The target is the mite group 2 allergen Lep d 2, from Culex pipiens.

Target sequence: MLKFILVVLVPVLVKSDSASFRACPNGAPAPASVTIQGCSVPPCILRRGQTLKAEVRGIVSPVSTENVQAYTRISLGGVSLGIVMPEELVDACKVIQCPVEAGVALNYTFSYPALYLPILHINVKVRFGLQAGTTQIGCVEFDGIVL

Starting minibinder sequence: QPKITLSVEYDEEGRPIVNLDNGRQKFRIDNDSEAGHVDEDELLAMYEKLKNDPEYRERLGMEPETFLKLIEILKSQ

The two are predicted to dock like this:
Amino acid sequence: MLKFILVVLVPVLVKSDSASFRACPNGAPAPASVTIQGCSVPPCILRRGQTLKAEVRGIVSPVSTENVQAYTRISLGGVSLGIVMPEELVDACKVIQCPVEAGVALNYTFSYPALYLPILHINVKVRFGLQAGTTQIGCVEFDGIVL
Amino acid sequence: QPKITLSVEYDEEGRPIVNLDNGRQKFRIDNDSEAGHVDEDELLAMYEKLKNDPEYRERLGMEPETFLKLIEILKSQ
């Protein structure tokens, strides 16, 4: 019995895609989990020209809303670089079912192909969020290093 | 790599909003006091590298003069 328990636990202990991510300081509800493609333990490597993709599960909106906007921000200390994306990447309703109902959990995958950040070799904070106007629906933050 | 350009807009309170365009993507620079403090030594090191490394300039599309403007705006916020 002890042998089989140890074997089962080892794979679970190395599944770290959902570890070390924080709720945003903007008061947005914390999601249940985050999985970042190619990143097991933050700080995550952000390479210019590579896709940044993160699946966020268990987002529970505090409001019902017809429209949901996705955003990404890269922070360097006290300064934030908001990514200006095409409308089809901003409009979350293109991939989730809208209207979103208050209290109902949803999942969202942030996918930003070929990010060309204007900085190199610096530590950053990455923030992914969903909002309706000024109301935050869900948000996560994690540490990155731009290479 | 396309050359980075900066443009400045002003909000209704007269505060500058800086837009950065690297020819591929656009970014909006905002104050985010919750994100911490700007590391001035790290920014100055990047400026020196831009001055002294033509390959680094070409890879980023960033001229040293453009980066100085960005540093000045960041420090004023």

All structures and binding effects described here are computational predictions, not experimental measurements.

## Variant 1: R28A/E34W

On a first assessment, R28A/E34W is predicted to hurt binding. In the starting design, R28 lies on the binder's third strand and shares a backbone hydrogen bond with target G82, while E34, in a loop, rests against target P25. The variant cannot be placed on the target with confidence. Either substitution could be responsible, and the starting design remains the incumbent, the best design so far.

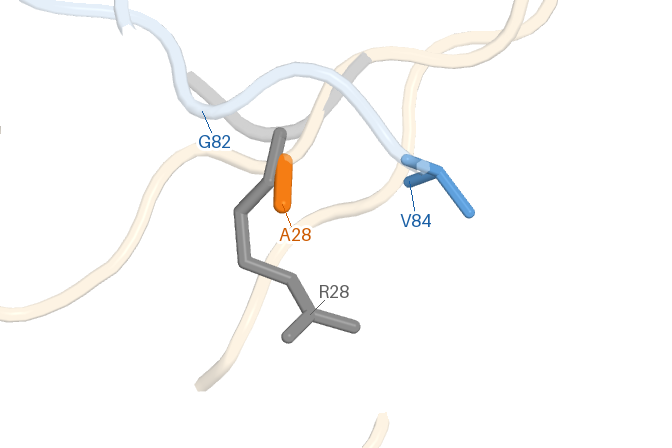
R28A beside target G82 and V84, with the old side chain in gray, the new one in orange and target residues in blue. Only one of the repeated predictions is pictured each time, with dashes for its possible hydrogen bonds; only those that persist from model to model count as bonds in the text.

## Variant 2: L60F

Set against the incumbent, L60F is predicted to be an equivalent binder. L60, on the second helix, lies against target P118 and L120, whereas the larger phenylalanine only grazes P118. Binder D32 loses its salt bridge to target R127, and binder M46 leaves target I119. New packing of binder D39 and E42 on target G77, and of binder L43 on target V79, may compensate. The substitution is not kept.

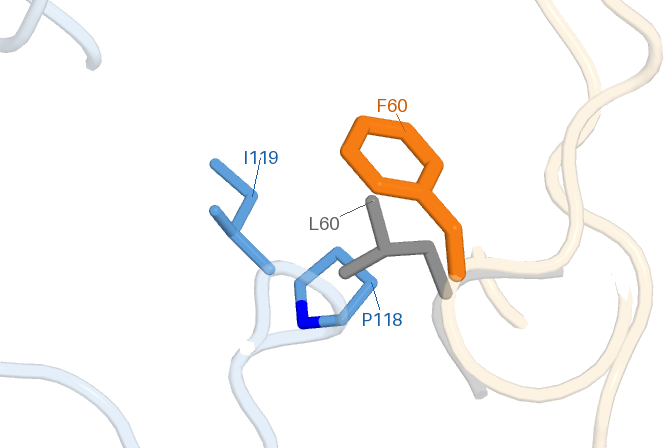
L60F near target P118 and I119, with the old binder superposed on the new pose.

## Variant 3: F27I/E42D

F27I/E42D is classed as affinity-reducing in the predictions. F27, on the third strand, sits in a largely hydrophobic patch formed by target L81, I83, Y116, L117 and P118, and E42, on the first helix, touches target I122. The variant yields no reliable complex and is discarded. Isoleucine may cover the patch less well than an aromatic ring, but its effect cannot be separated from the shortening of residue 42.

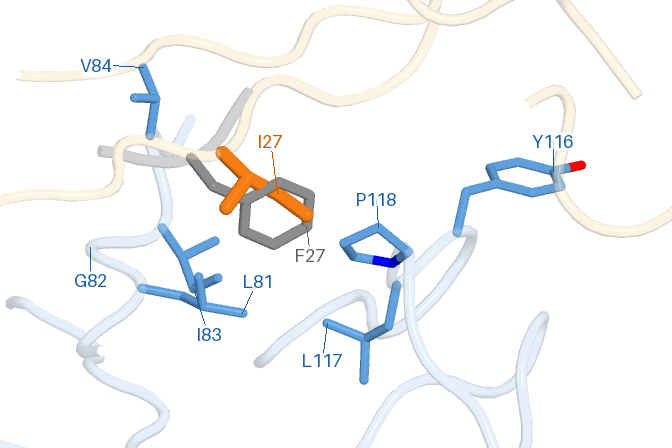
F27I among target L81, G82, I83, V84, Y116, L117 and P118.

## Variant 4: Q1N

The Q1N substitution is computed to be neutral for binding. The binder's N-terminal glutamine only brushes target R48, and the shorter asparagine makes no persistent contact. There is apparently little to lose here, and the incumbent stands.

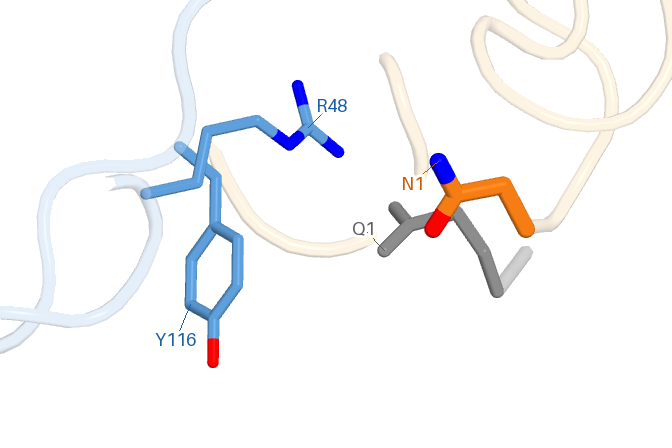
Q1N with target R48 and Y116.

## Variant 5: R28N

The R28N variant is likely, by prediction, to bind more tightly than the incumbent. Asparagine keeps the backbone hydrogen bond to target G82, which does not require a particular side chain. The gains appear elsewhere: binder Q1 hydrogen-bonds to target R48, and binder D32 hydrogen-bonds to target S75 and packs against G78. Removing a long, charged side chain may let the binder settle slightly differently, although the contacts at position 28 do not show how. R28N becomes the incumbent.

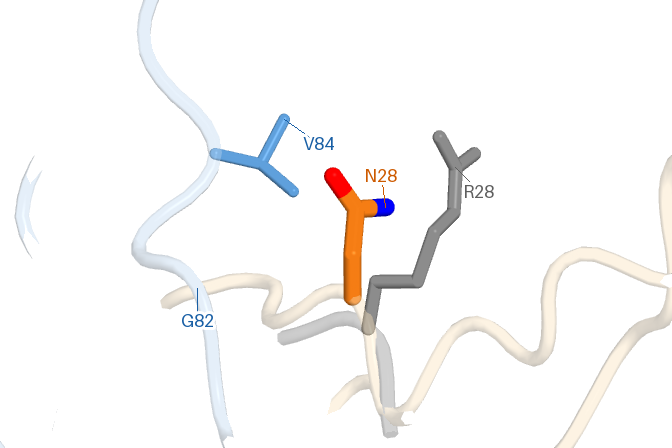
R28N beside target G82 and V84.

## Variant 6: N22D/Q25M

In the model, N22D/Q25M looks like a far worse binder than the incumbent. In the loop before the third strand, N22 hydrogen-bonds to the backbone of target Y116, and Q25 bonds to the backbone of A114 and Y116 while packing on L115 and Y116. D22 makes no lasting contact, and M25 merely lies against target Y116 and L117.

Neither new side chain can donate a hydrogen bond as an amide does, which probably leaves the target's backbone without its partners. Binder F27 also loses target L117 and P118, and binder D32 loses target S75. New packing of binder I4 and M62 on target P118, and of binder V38 on target V79, does not make up the difference, and the pair is rejected.

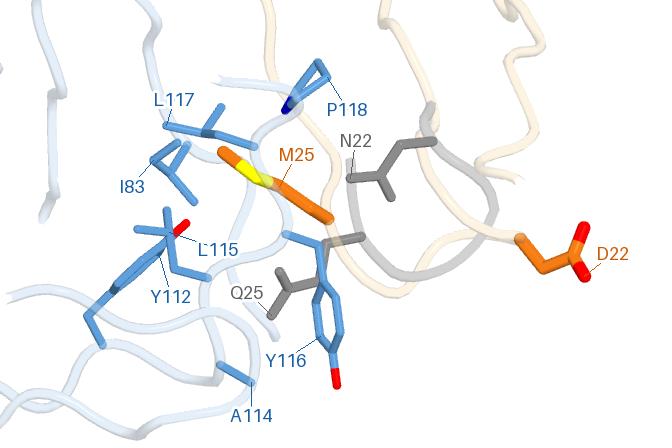
Q25M and N22D with target I83, Y112 and the stretch from A114 to P118.

## Variant 7: R24M/M46I

R24M/M46I appears, in the calculations, to hurt binding severely. In the incumbent, loop residue R24 lies against target Y116, and M46, on the first helix, against target I119. No trustworthy pose emerges for the variant, which is dropped. Methionine lacks arginine's charged, hydrogen-bonding tip, and isoleucine is shorter than methionine and less suited to a helix, so either could contribute.

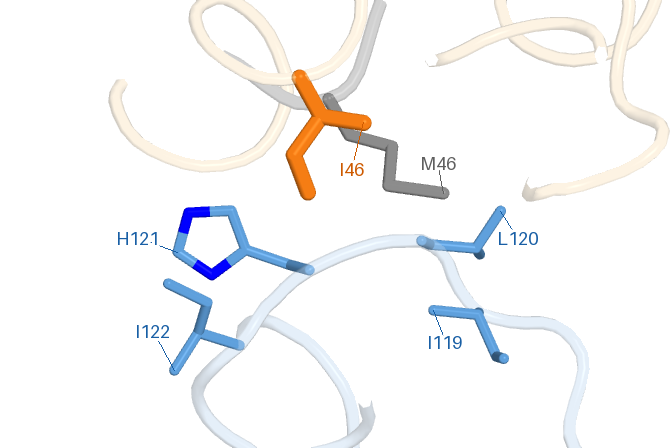
M46I near target I119, L120, H121 and I122.

## Variant 8: E34M

Compared with the incumbent, E34M is predicted to be a much weaker binder. E34 here packs against target P25 and N26 and forms a salt bridge with R127, whereas methionine holds no stable contact. Binder I29 gains target V79, but binder L20 leaves target P118, and the hydrogen bonds from binder D30 and D32 to target S80 and S75 are lost. An acidic side chain seems to suit this polar edge and may help align the neighboring strand. E34 is retained.

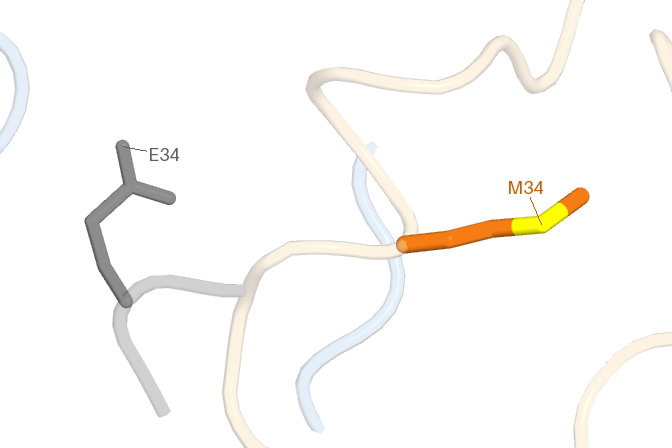
E34M, with the old binder superposed on the new pose and no target residue near enough to draw.

## Variant 9: E13Q/I29V

The predictions mark E13Q/I29V as affinity-enhancing. Loop residue 13 has no sustained contact with the target in either form, and valine at 29, on the third strand, packs against target L81 just as isoleucine does. The contacts therefore do not explain the gain, and neither substitution can be credited alone. Both join R28N in the new incumbent.

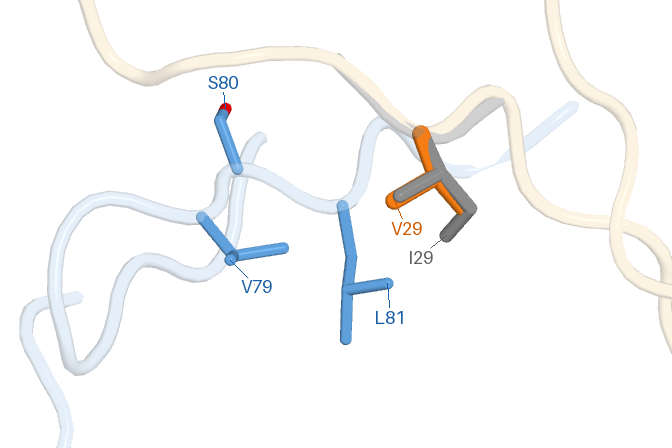
I29V beside target V79, S80 and L81.

## Variant 10: G23A

The G23A substitution is expected to hurt binding greatly. G23 has no steady contact of its own, yet with alanine the complex can no longer be modelled confidently. The position lies in the binder loop whose N22, R24 and Q25 engage target Y116. Glycine permits backbone angles that are costly for other residues, so alanine plausibly distorts this turn. The glycine stays.

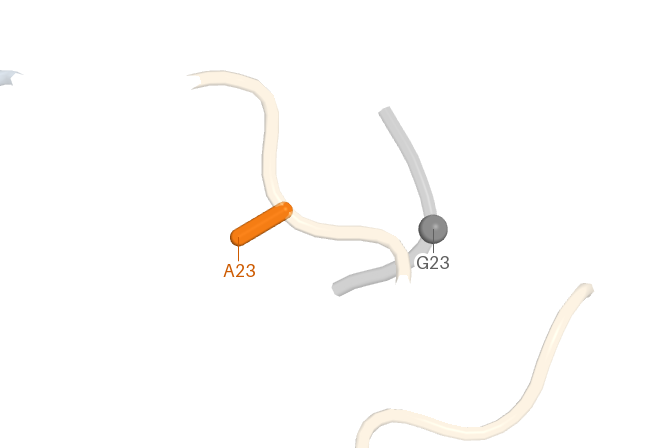
G23A, with the variant superposed on the earlier design's pose and no target residue near enough to draw.

## Variant 11: K26V/E63P

Binding of K26V/E63P is predicted to be far looser than that of the incumbent. On the third strand, V26 keeps both the backbone hydrogen bond and the packing that K26 has with target V84. Loop residue 63 makes no consistent contact as either glutamate or proline. These unchanged contacts leave the loss unexplained, and the pair is not adopted.

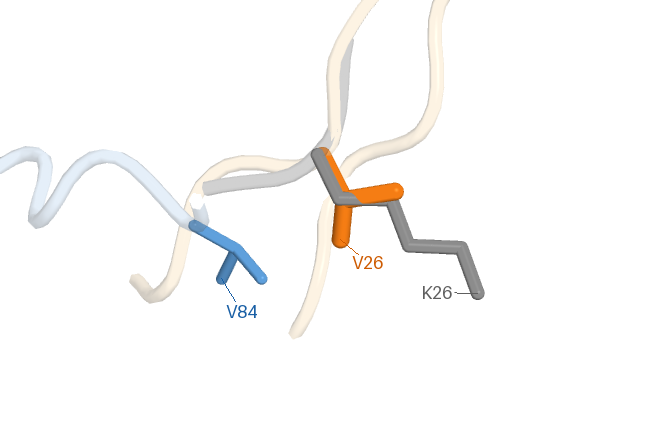
K26V beside target V84.

## Variant 12: R24K/L74F

As modelled, R24K/L74F looks like a worse binder than the incumbent. R24 both packs against and hydrogen-bonds to target Y116, while lysine keeps only the packing. On the third helix, F74 touches target V79 as L74 does, and binder M46 gains a contact with target I122. Positive charge alone may not replace arginine's flat guanidinium group beside the tyrosine, though the bulkier residue 74 could also be at fault. The incumbent is unchanged.

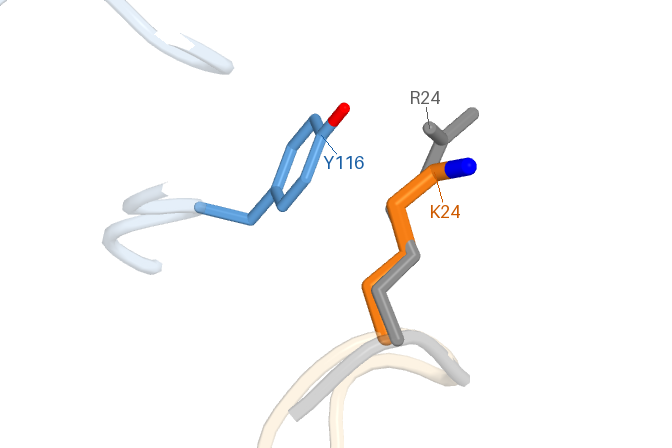
R24K beside target Y116.

## Variant 13: E34M/E42D

E34M/E42D seems, on prediction, to hurt binding badly. E34 contacts target P25 and N26 in the incumbent, but M34 keeps only P25. E42 lies against target G77 and I122, whereas the shorter aspartate scarcely reaches G77. Binder D32 gains packing on target S75, and binder L20 again loses target P118. Because E34M alone already causes a large predicted loss, this result says little about E42D. Neither is kept.

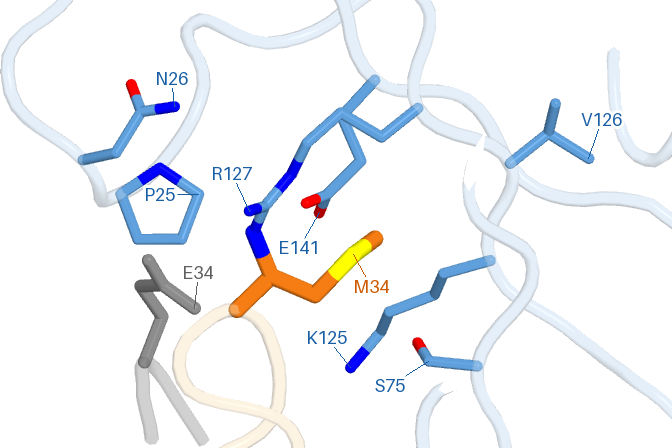
E34M with target P25, N26, S75, K125, V126, R127 and E141.

## Variant 14: D39N/E42Q

Set against the incumbent, D39N/E42Q is predicted to be a stronger binder. Loop residue N39 preserves the backbone hydrogen bond and packing that D39 has with target G77. Q42 still packs on target G77 and I122, and adds hydrogen bonds to the backbone of G77 and N123. An amide can donate to backbone carbonyls where a carboxylate cannot, which offers a likely explanation, although neither substitution is tested alone.

Elsewhere, binder D32 moves its salt bridge from target R127 to K125, and binder L60 gains target R48. Binder E34 leaves target N26 and approaches the like-charged E141. Both substitutions are carried forward.

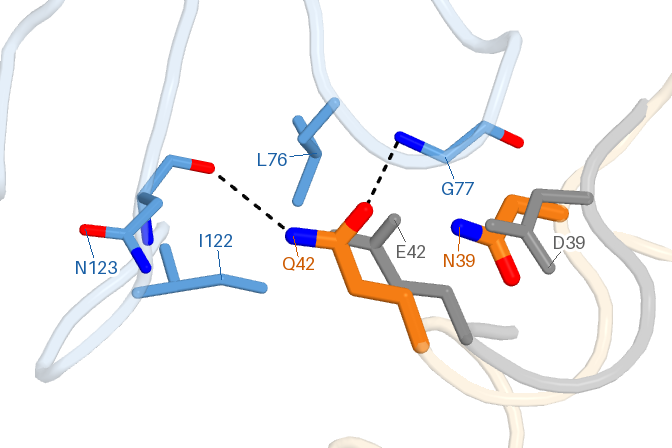
E42Q and D39N with target L76, G77, I122 and N123.

## Variant 15: K26V

K26V is computed to be strongly affinity-reducing. K26 pairs with the backbone of target V84 and packs against that residue, but the variant has no dependable pose. Valine is thus sufficient for a large predicted loss, and probably contributes to the result for K26V/E63P. Lysine's length or charge may matter, though the contacts do not say which. K26 is retained.

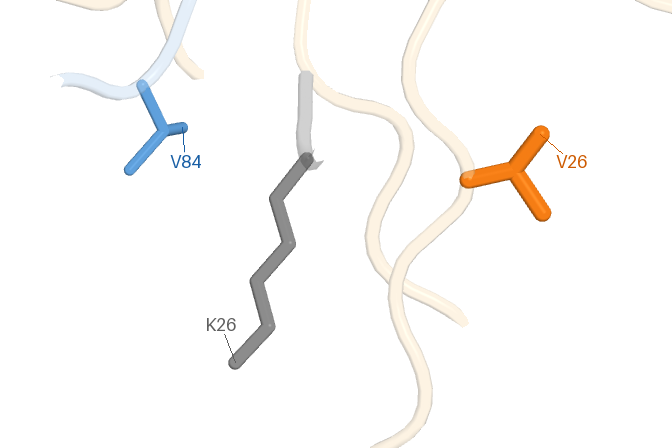
K26V near target V84, with the variant superposed on the earlier design's pose.

## Variant 16: D32W/Q42I

The D32W/Q42I substitutions are predicted to hurt binding greatly. Loop residue D32 packs against target G78, shares a backbone hydrogen bond with it and forms a salt bridge with K125. Tryptophan spreads over target S75, G78, V79 and S80 but makes neither polar interaction. I42 keeps only the packing on target G77, losing I122 and the hydrogen bonds to G77 and N123.

Binder L20 also leaves target P118, while binder E34 is no longer close to target E141. Nonpolar bulk appears a poor exchange for the polar contacts, though the loss cannot be divided between the two positions. The pair is rejected.

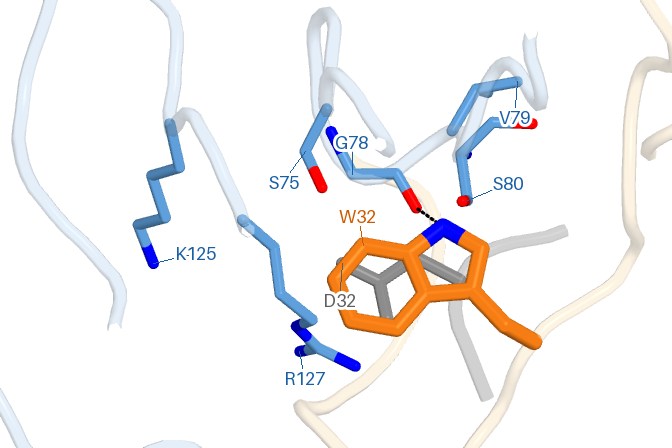
D32W with target S75, G78, V79, S80, K125 and R127.

## The resulting design

The best design overall is variant 14, which carries E13Q/R28N/I29V/D39N/E42Q. It is predicted to bind far better than the starting design, and its interface is modelled with confidence.

Final sequence: QPKITLSVEYDEQGRPIVNLDNGRQKFNVDNDSEAGHVNEDQLLAMYEKLKNDPEYRERLGMEPETFLKLIEILKSQ

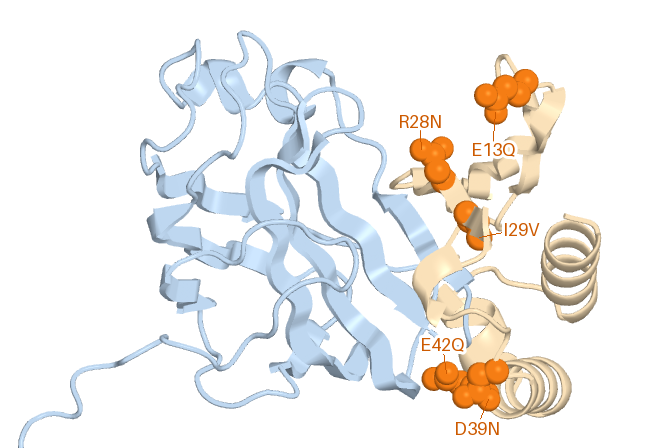
The whole final complex, with the target in pale blue, the binder in pale orange and the side chains that differ from the start as orange spheres.

## What the predictions favor

The predictions favor a binder strand paired with the target's backbone, with binder K26, N28, D30 and D32 bonding to target V84, G82, S80 and G78. Side chains still matter along this strand, since asparagine is preferred to arginine at 28 and lysine to valine at 26.

Hydrophobic packing accompanies the pairing. Binder F27 covers target L81, I83, L117 and P118, and binder V29 meets L81. Binder L20, M46, Y56 and L60 cover the target loop from P118 to L120, while binder L43 and L74 rest on target V79. Enlarging residue 60 to phenylalanine brings no predicted benefit.

At the margins, the predictions favor polar side chains. Binder N22, R24 and Q25 supply hydrogen bonds around target A114 and Y116, with glycine at 23 probably shaping the turn. Amides at binder 39 and 42, tested together, suit the surface around target G77 and N123. The acidic binder residues D30, D32 and E34 pair with target R73, K125 and R127, respectively.

The clearest substitutions to avoid are G23A, K26V and E34M, each of which alone causes a large predicted loss. Paired substitutions also argue, less directly, against replacing F27 with isoleucine or R24 with lysine, and against trading the polar side chains at binder 24, 25, 32 and 42 for hydrophobic ones.